Researcher: The target is a PucR C-terminal helix-turn-helix domain-containing protein from Streptomyces.

Target sequence: MLDYDERRGTELIATLDAYFVNGASLTRTKETLHIHVNTVVQRLERIGRLLGKDWNSPARSLEIQLALRLHHLARRL

Starting minibinder: SRAFFEALLEVIREMREIAEDEENTEIAEELTKLAKLLRKSRGRLSEKIKRLAVSVFSKFAEINPAVRDQVEELIRVFQQ

Modeller: Every structure and change in binding here comes from prediction, not measurement.

Researcher: Would ordering F4K, V11L, A66E and Q70W give me a better predicted binder?

Modeller: No, a far worse one, with no reliable pose. In the template, the best design so far, binder Phe4 lies against target Glu63, Leu66, Ala67 and Leu70. Lysine plausibly suits that mostly nonpolar patch poorly, though any of the mutations could contribute.

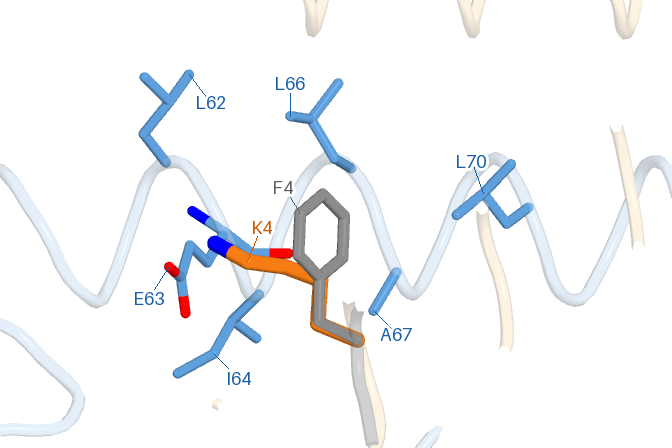
F4K overlaid near target Glu63, Leu66, Ala67 and Leu70, with the old side chain gray, the new orange and the target blue. In every panel, a dashed line is a polar contact in that particular model; only those that persist from model to model count as bonds in the text.

Researcher: Would you expect S1K, L45F and Q70H to loosen the template's hold?

Modeller: Yes, the predicted hold loosens greatly, and the binder's placement is uncertain. Its Ser1 originally hydrogen-bonds to target Glu63, and its Gln70 rests on target Leu73 and Arg76. A rigid histidine may fit there less well.

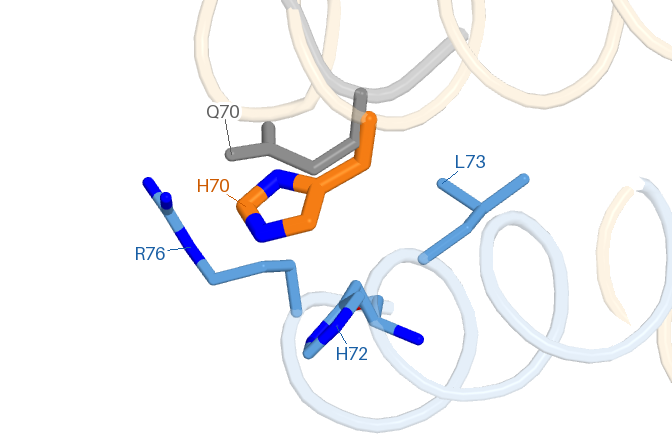
Q70H overlaid near target His72, Leu73 and Arg76.

Researcher: Do F4Y, L8V, V67T and Q70M make the binder bind better in the model?

Modeller: No, predicted binding is much worse, without a convincing complex. Binder Leu8 normally meets target Leu70, and binder Val67 meets target Leu73, Arg76 and Leu77. Shortening one and making the other polar may erode the hydrophobic interface.

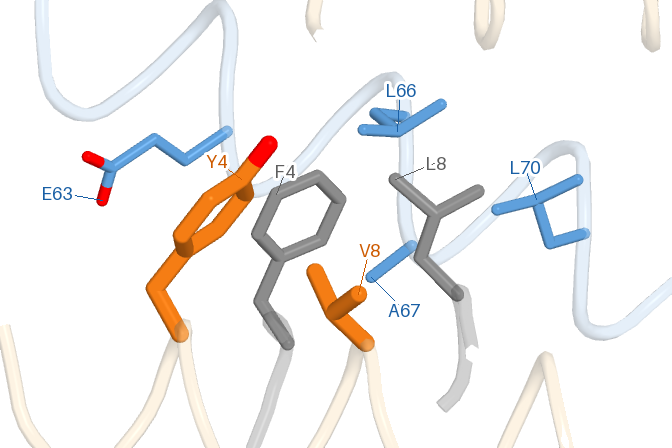
F4Y and L8V with target Glu63, Leu66, Ala67 and Leu70.

Researcher: Do S1D, E47K, Q70N and F78L leave the predicted affinity intact?

Modeller: No, computed affinity drops sharply, and no dependable pose emerges. Aspartate replacing binder Ser1 could repel target Glu63, while leucine replacing binder Phe78 offers target Leu66 less surface.

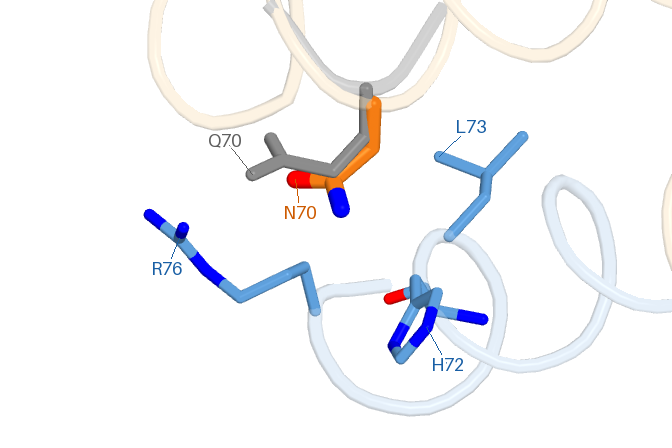
Q70N overlaid near target His72, Leu73 and Arg76.

Researcher: Would F4Y, V11L, E14W and V71I give me a better predicted binder?

Modeller: No, a worse one that docks differently. Binder residue 4 moves from around target Leu66 to Leu73, Arg76 and Leu77. Binder residue 14, formerly skimming target Leu77, now lays tryptophan against Leu62, Gln65 and Leu66, hydrogen-bonding to Gln65. New contacts need not mean improvement.

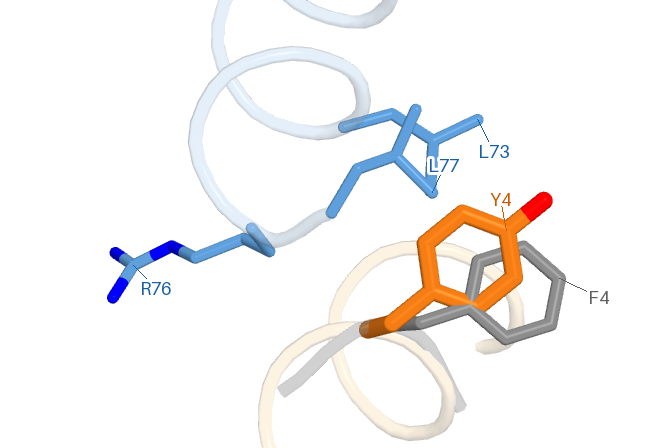
F4Y overlaid near target Leu73, Arg76 and Leu77.

Researcher: Would you expect V11W, E14I, Q70I and E73Y to loosen the hold?

Modeller: Yes, severely, and the prediction settles on no clear arrangement. The template's Val11 nestles against target Leu70 and Leu73, where tryptophan may be too bulky.

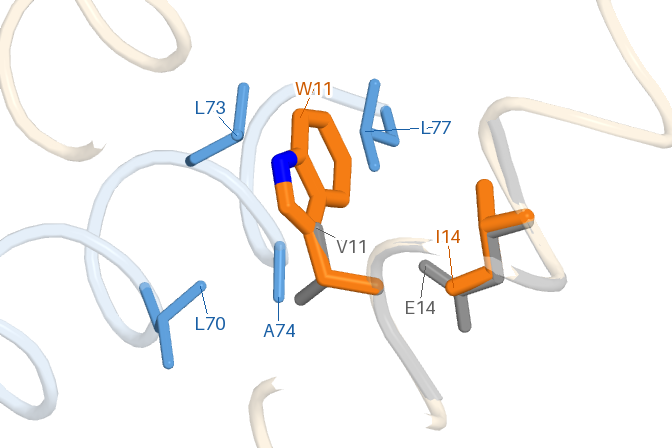
V11W and E14I overlaid near target Leu70, Leu73, Ala74 and Leu77.

Researcher: Do L8T, Q70H, L74E and Q80L improve modelled binding?

Modeller: No, it is far worse, with the docking unresolved. Binder Leu8 and Leu74 both cover target Leu70 in the template. Polar replacements probably serve that leucine badly, despite target Arg69 lying near the new glutamate.

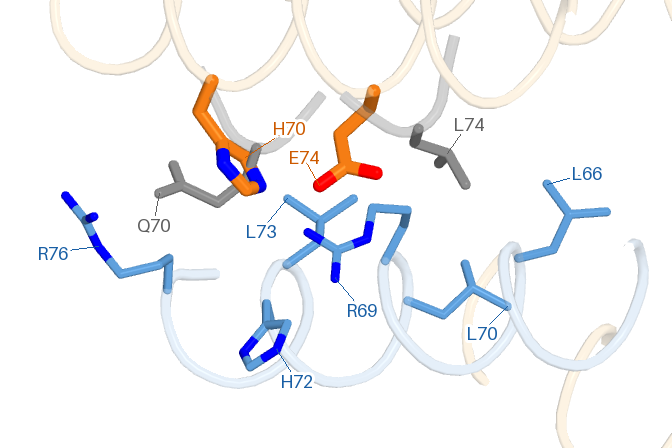
Q70H and L74E overlaid near target Arg69, Leu70, Leu73 and Arg76.

Researcher: Do L8F, Q70L, L74F and Q80R leave the predicted affinity intact?

Modeller: Yes, it is about the same, so the template stays. Binder Phe8 keeps target Leu70, binder Phe74 adds target Leu66, and binder Leu70 adds target His72, while binder Phe4 loses target Glu63. Larger hydrophobic side chains seem tolerated at 8 and 74 in this combination.

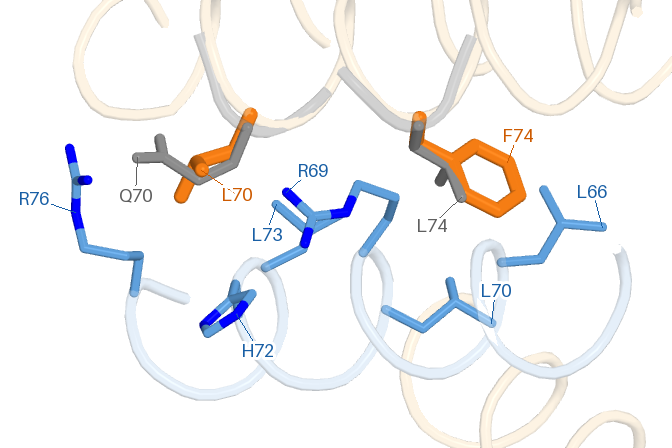
L74F and Q70L with target Leu66, Arg69, Leu70, His72, Leu73 and Arg76.

Researcher: Would ordering I18L, A66E, Q70F and L74V get me a better predicted binder?

Modeller: No, a much worse one, which cannot be placed reliably. Valine may fall short of target Arg69 and Leu70, which binder Leu74 reaches. Binder Ala66 hydrogen-bonds to target Arg76 through its backbone, so that bond needs no acidic side chain.

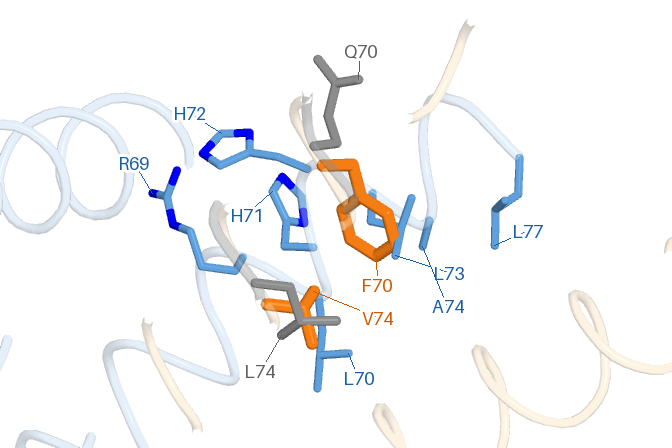
Q70F and L74V overlaid near target Arg69, Leu70, His72 and Leu73.

Researcher: Would you expect A7I, E73V and L74A to loosen the hold?

Modeller: Yes, the modelled hold is far weaker and the pose indeterminate. Binder Ala7 and Glu73 only graze the target, so I suspect the loss of binder Leu74, whose packing alanine can hardly reproduce. It isn't isolated, though.

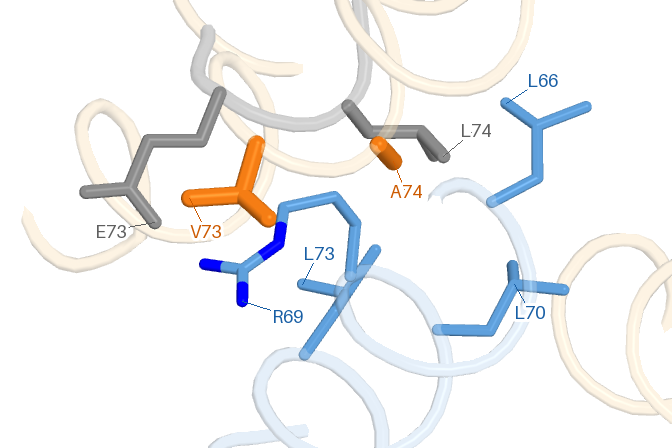
L74A and E73V overlaid near target Leu66, Arg69, Leu70 and Leu73.

Researcher: Do E29D, F60H and Q70E make it bind better in the prediction?

Modeller: Yes, predicted binding goes up, and this becomes the template. Binder Glu70 keeps glutamine's contacts with target Leu73 and Arg76, adds His72 and forms a salt bridge with Arg76. Binder Val11 gains target Ala74 and Leu77, although residue 60 withdraws from that leucine and a few other contacts fade. Binder residue 29 stays off the interface. The charge pairing is a plausible cause, but it doesn't come alone.

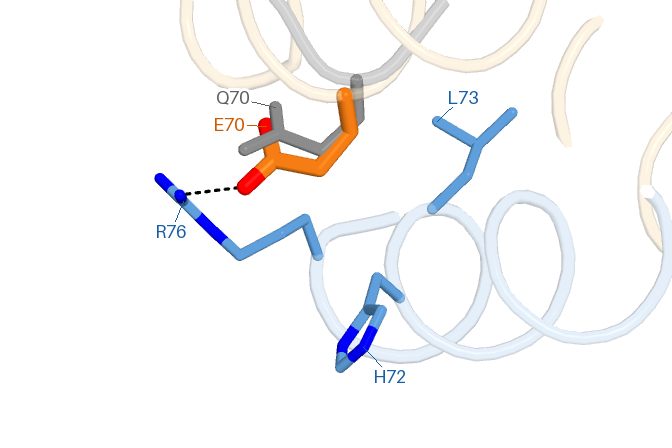
Q70E with target His72, Leu73 and Arg76.

Researcher: Do F4L, L8I, E70A and V71R leave the new template's predicted affinity intact?

Modeller: No, computed affinity drops. The binder shifts, and none of these positions keeps a stable contact. Alanine cannot form the salt bridge, and arginine puts charge where binder Val71 meets target Leu73; either could matter.

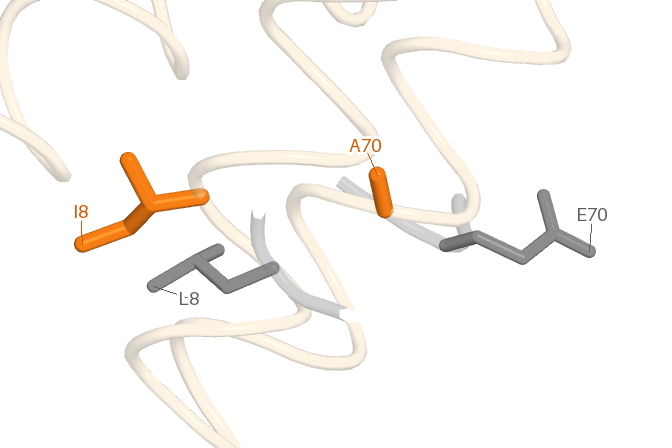
Close-up of binder mutations E70A and L8I.

Researcher: Would F4E, L8H, I18E and E70L give me a better predicted binder?

Modeller: No, a far worse one, repositioned with all these residues disengaged. Leucine at binder position 70 is tolerated in an earlier combination, so I lean toward blaming the polar replacements for binder Phe4 and Leu8, which face target Leu70 in the template.

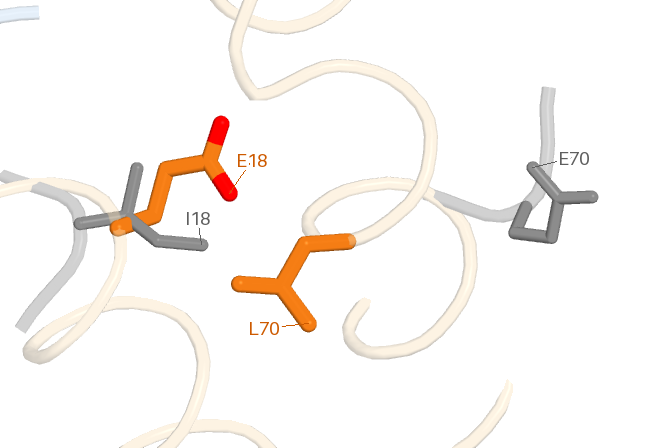
Close-up of binder mutations E70L and I18E.

Researcher: Would you expect E70V, L74Y and V77M to loosen the hold?

Modeller: Yes, the predicted hold weakens drastically, leaving no trustworthy pose. Valine gives up the salt bridge to target Arg76. Methionine may also crowd target Gln65, Leu66 and Arg69, where binder Val77 sits.

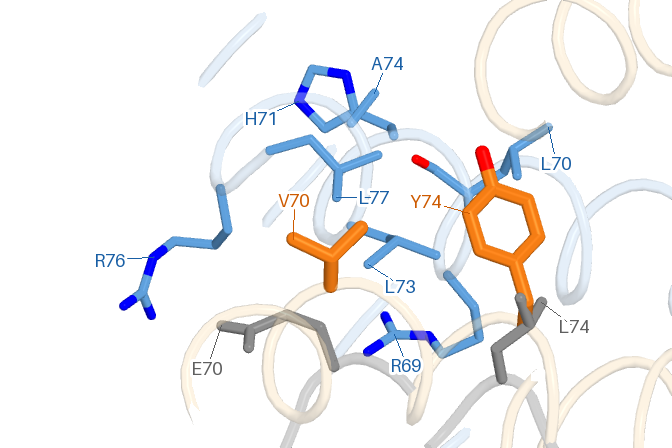
E70V and L74Y overlaid near target Arg69, Leu70, Leu73 and Arg76.

Researcher: Do F4V, I18W and V77I improve modelled binding?

Modeller: No, it is worse. Binder Val4 touches target Glu63 and Leu66 but misses Ala67 and Leu70, suggesting it is too small. Binder Trp18 finds no lasting partner, and binder Ile77 loses target Gln65. Target Arg76 also switches its salt bridge from binder Glu70 to Asp69.

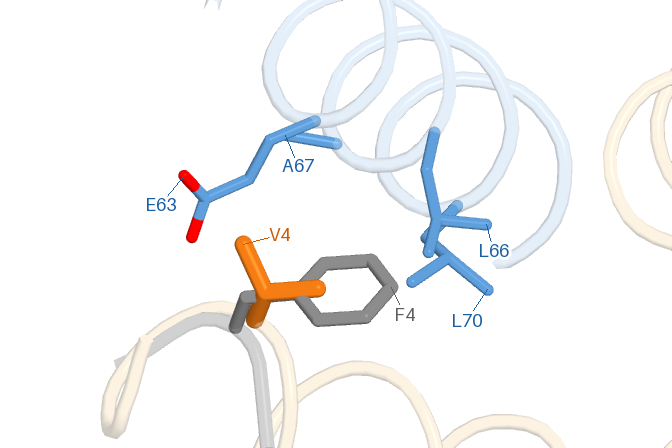
F4V with target Glu63, Leu66, Ala67 and Leu70.

Researcher: Do E14L, A66V, E70T and Q80M leave the predicted affinity intact?

Modeller: No, computed affinity falls steeply, with no credible docking. Threonine lacks the charge binder Glu70 offers target Arg76. Both it and valine also favor helices less than the residues they replace, which might disturb the binder's fourth helix.

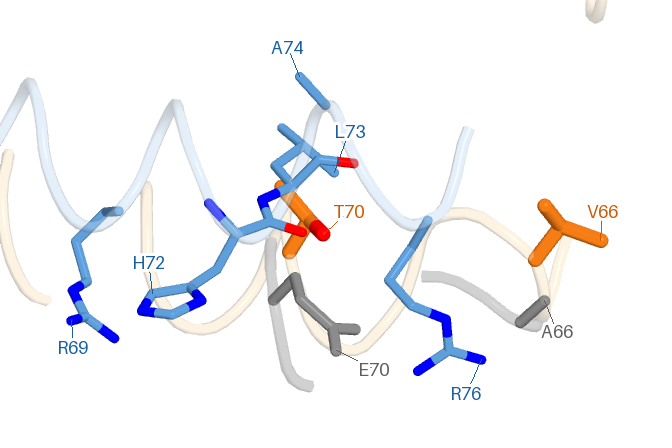
E70T and A66V overlaid near target Arg69, His72, Leu73 and Arg76.

Researcher: Would ordering A3M, A7P, E14Q and V54T give me a better predicted binder?

Modeller: Yes, a better one, and it becomes the template. Where binder Ala3 has no regular contact, methionine reaches target Leu51, Glu63, Ile64 and Ala67, plausibly extending the hydrophobic interface. Binder Pro7 and Gln14 turn glancing contacts into packing against target Leu70 and Leu77, respectively. Proline may be tolerated because it lies early in the first helix. Binder residue 54 stays clear of the target, Ser1 loses its hydrogen bond, and Glu70 now pairs with target Arg69. No mutation can take sole credit.

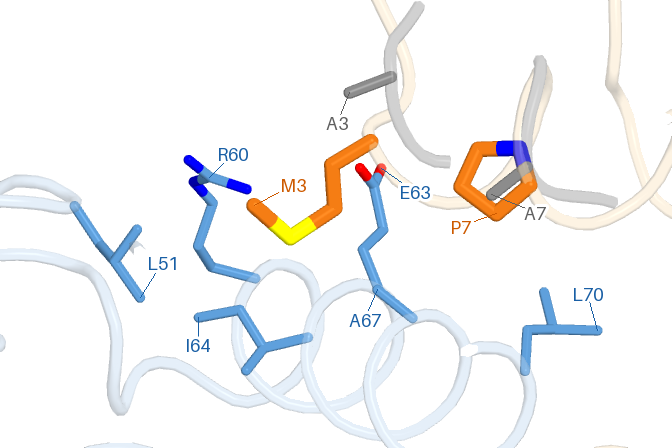
A3M and A7P overlaid near target Leu51, Glu63, Ile64, Ala67 and Leu70.

Researcher: Would you expect S1N, M3Y, E70S and V77N to loosen that template's hold?

Modeller: Yes, the predicted hold loosens and the pose changes, with none of these residues engaged. Tyrosine may not fit where flexible binder Met3 does. Serine forfeits the bridge to target Arg69, and asparagine brings polarity beside target Leu66.

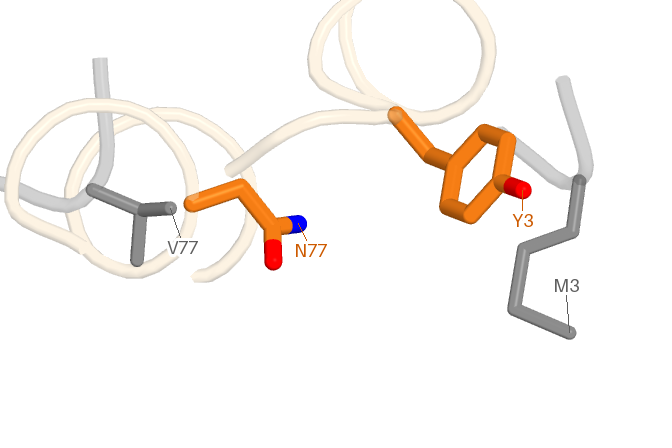
Close-up of binder mutations M3Y and V77N.

Researcher: Do P7D, V11Q and Q80L make it bind better in the model?

Modeller: No, predicted binding is far worse, in another orientation where these positions lack persistent contacts. The template's Pro7 and Val11 share target Leu70, and Val11 also meets Leu73, Ala74 and Leu77. Polar side chains probably mismatch that surface.

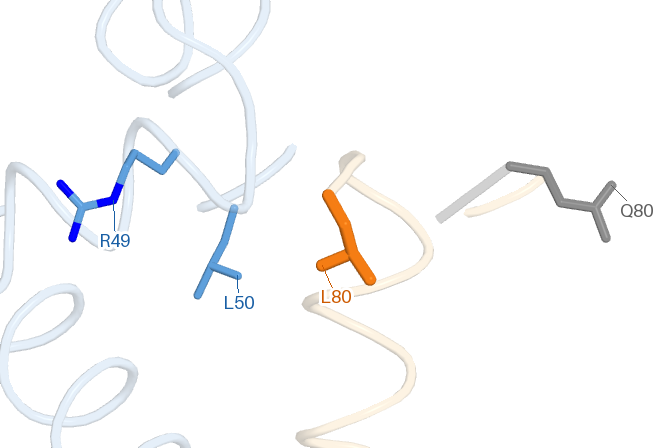
Q80L overlaid near target Arg49 and Leu50.

Researcher: Which design is best overall?

Modeller: The one carrying E29D, F60H and Q70E plus A3M, A7P, E14Q and V54T. It is predicted to bind far better than the start, with a confidently modelled interface.

Its sequence: SRMFFEPLLEVIRQMREIAEDEENTEIADELTKLAKLLRKSRGRLSEKIKRLATSVFSKHAEINPAVRDEVEELIRVFQQ

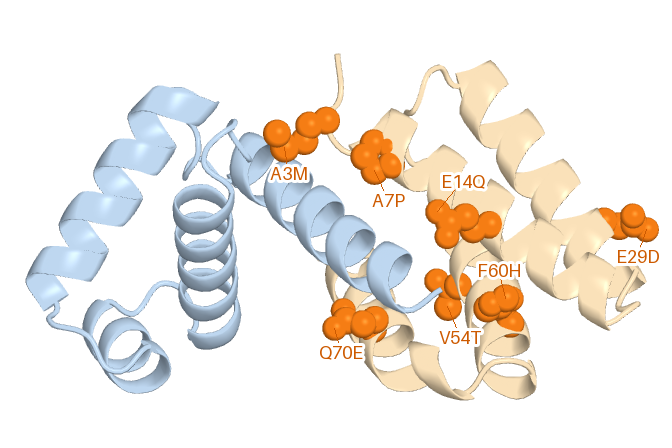
The whole final complex, with the target pale blue, the binder pale orange and side chains differing from the start as orange spheres.

Researcher: What does this target want from a binder?

Modeller: The predictions favor nonpolar coverage of target Leu66, Leu70, Leu73 and Leu77 by the binder's first and fourth helices. On the binder, that means aromatic Phe4 and Phe78, sizeable hydrophobes at 8 and 74, compact valines at 11, 67, 71 and 77, and Met15 and Ile18 beside target Leu77.

At the edges, they favor binder Met3 reaching target Leu51 and Ile64, with Pro7 and Gln14 adding packing. Binder Glu70 supplies a charge for target Arg69 or Arg76, and the backbone of binder Ala66 hydrogen-bonds to Arg76.

Since mutations always come in groups, individual preferences remain inferences. The predictions argue against charged or polar residues facing the target's leucines, shrinking binder positions 4 or 74, and adding tryptophan bulk along the binder's first helix.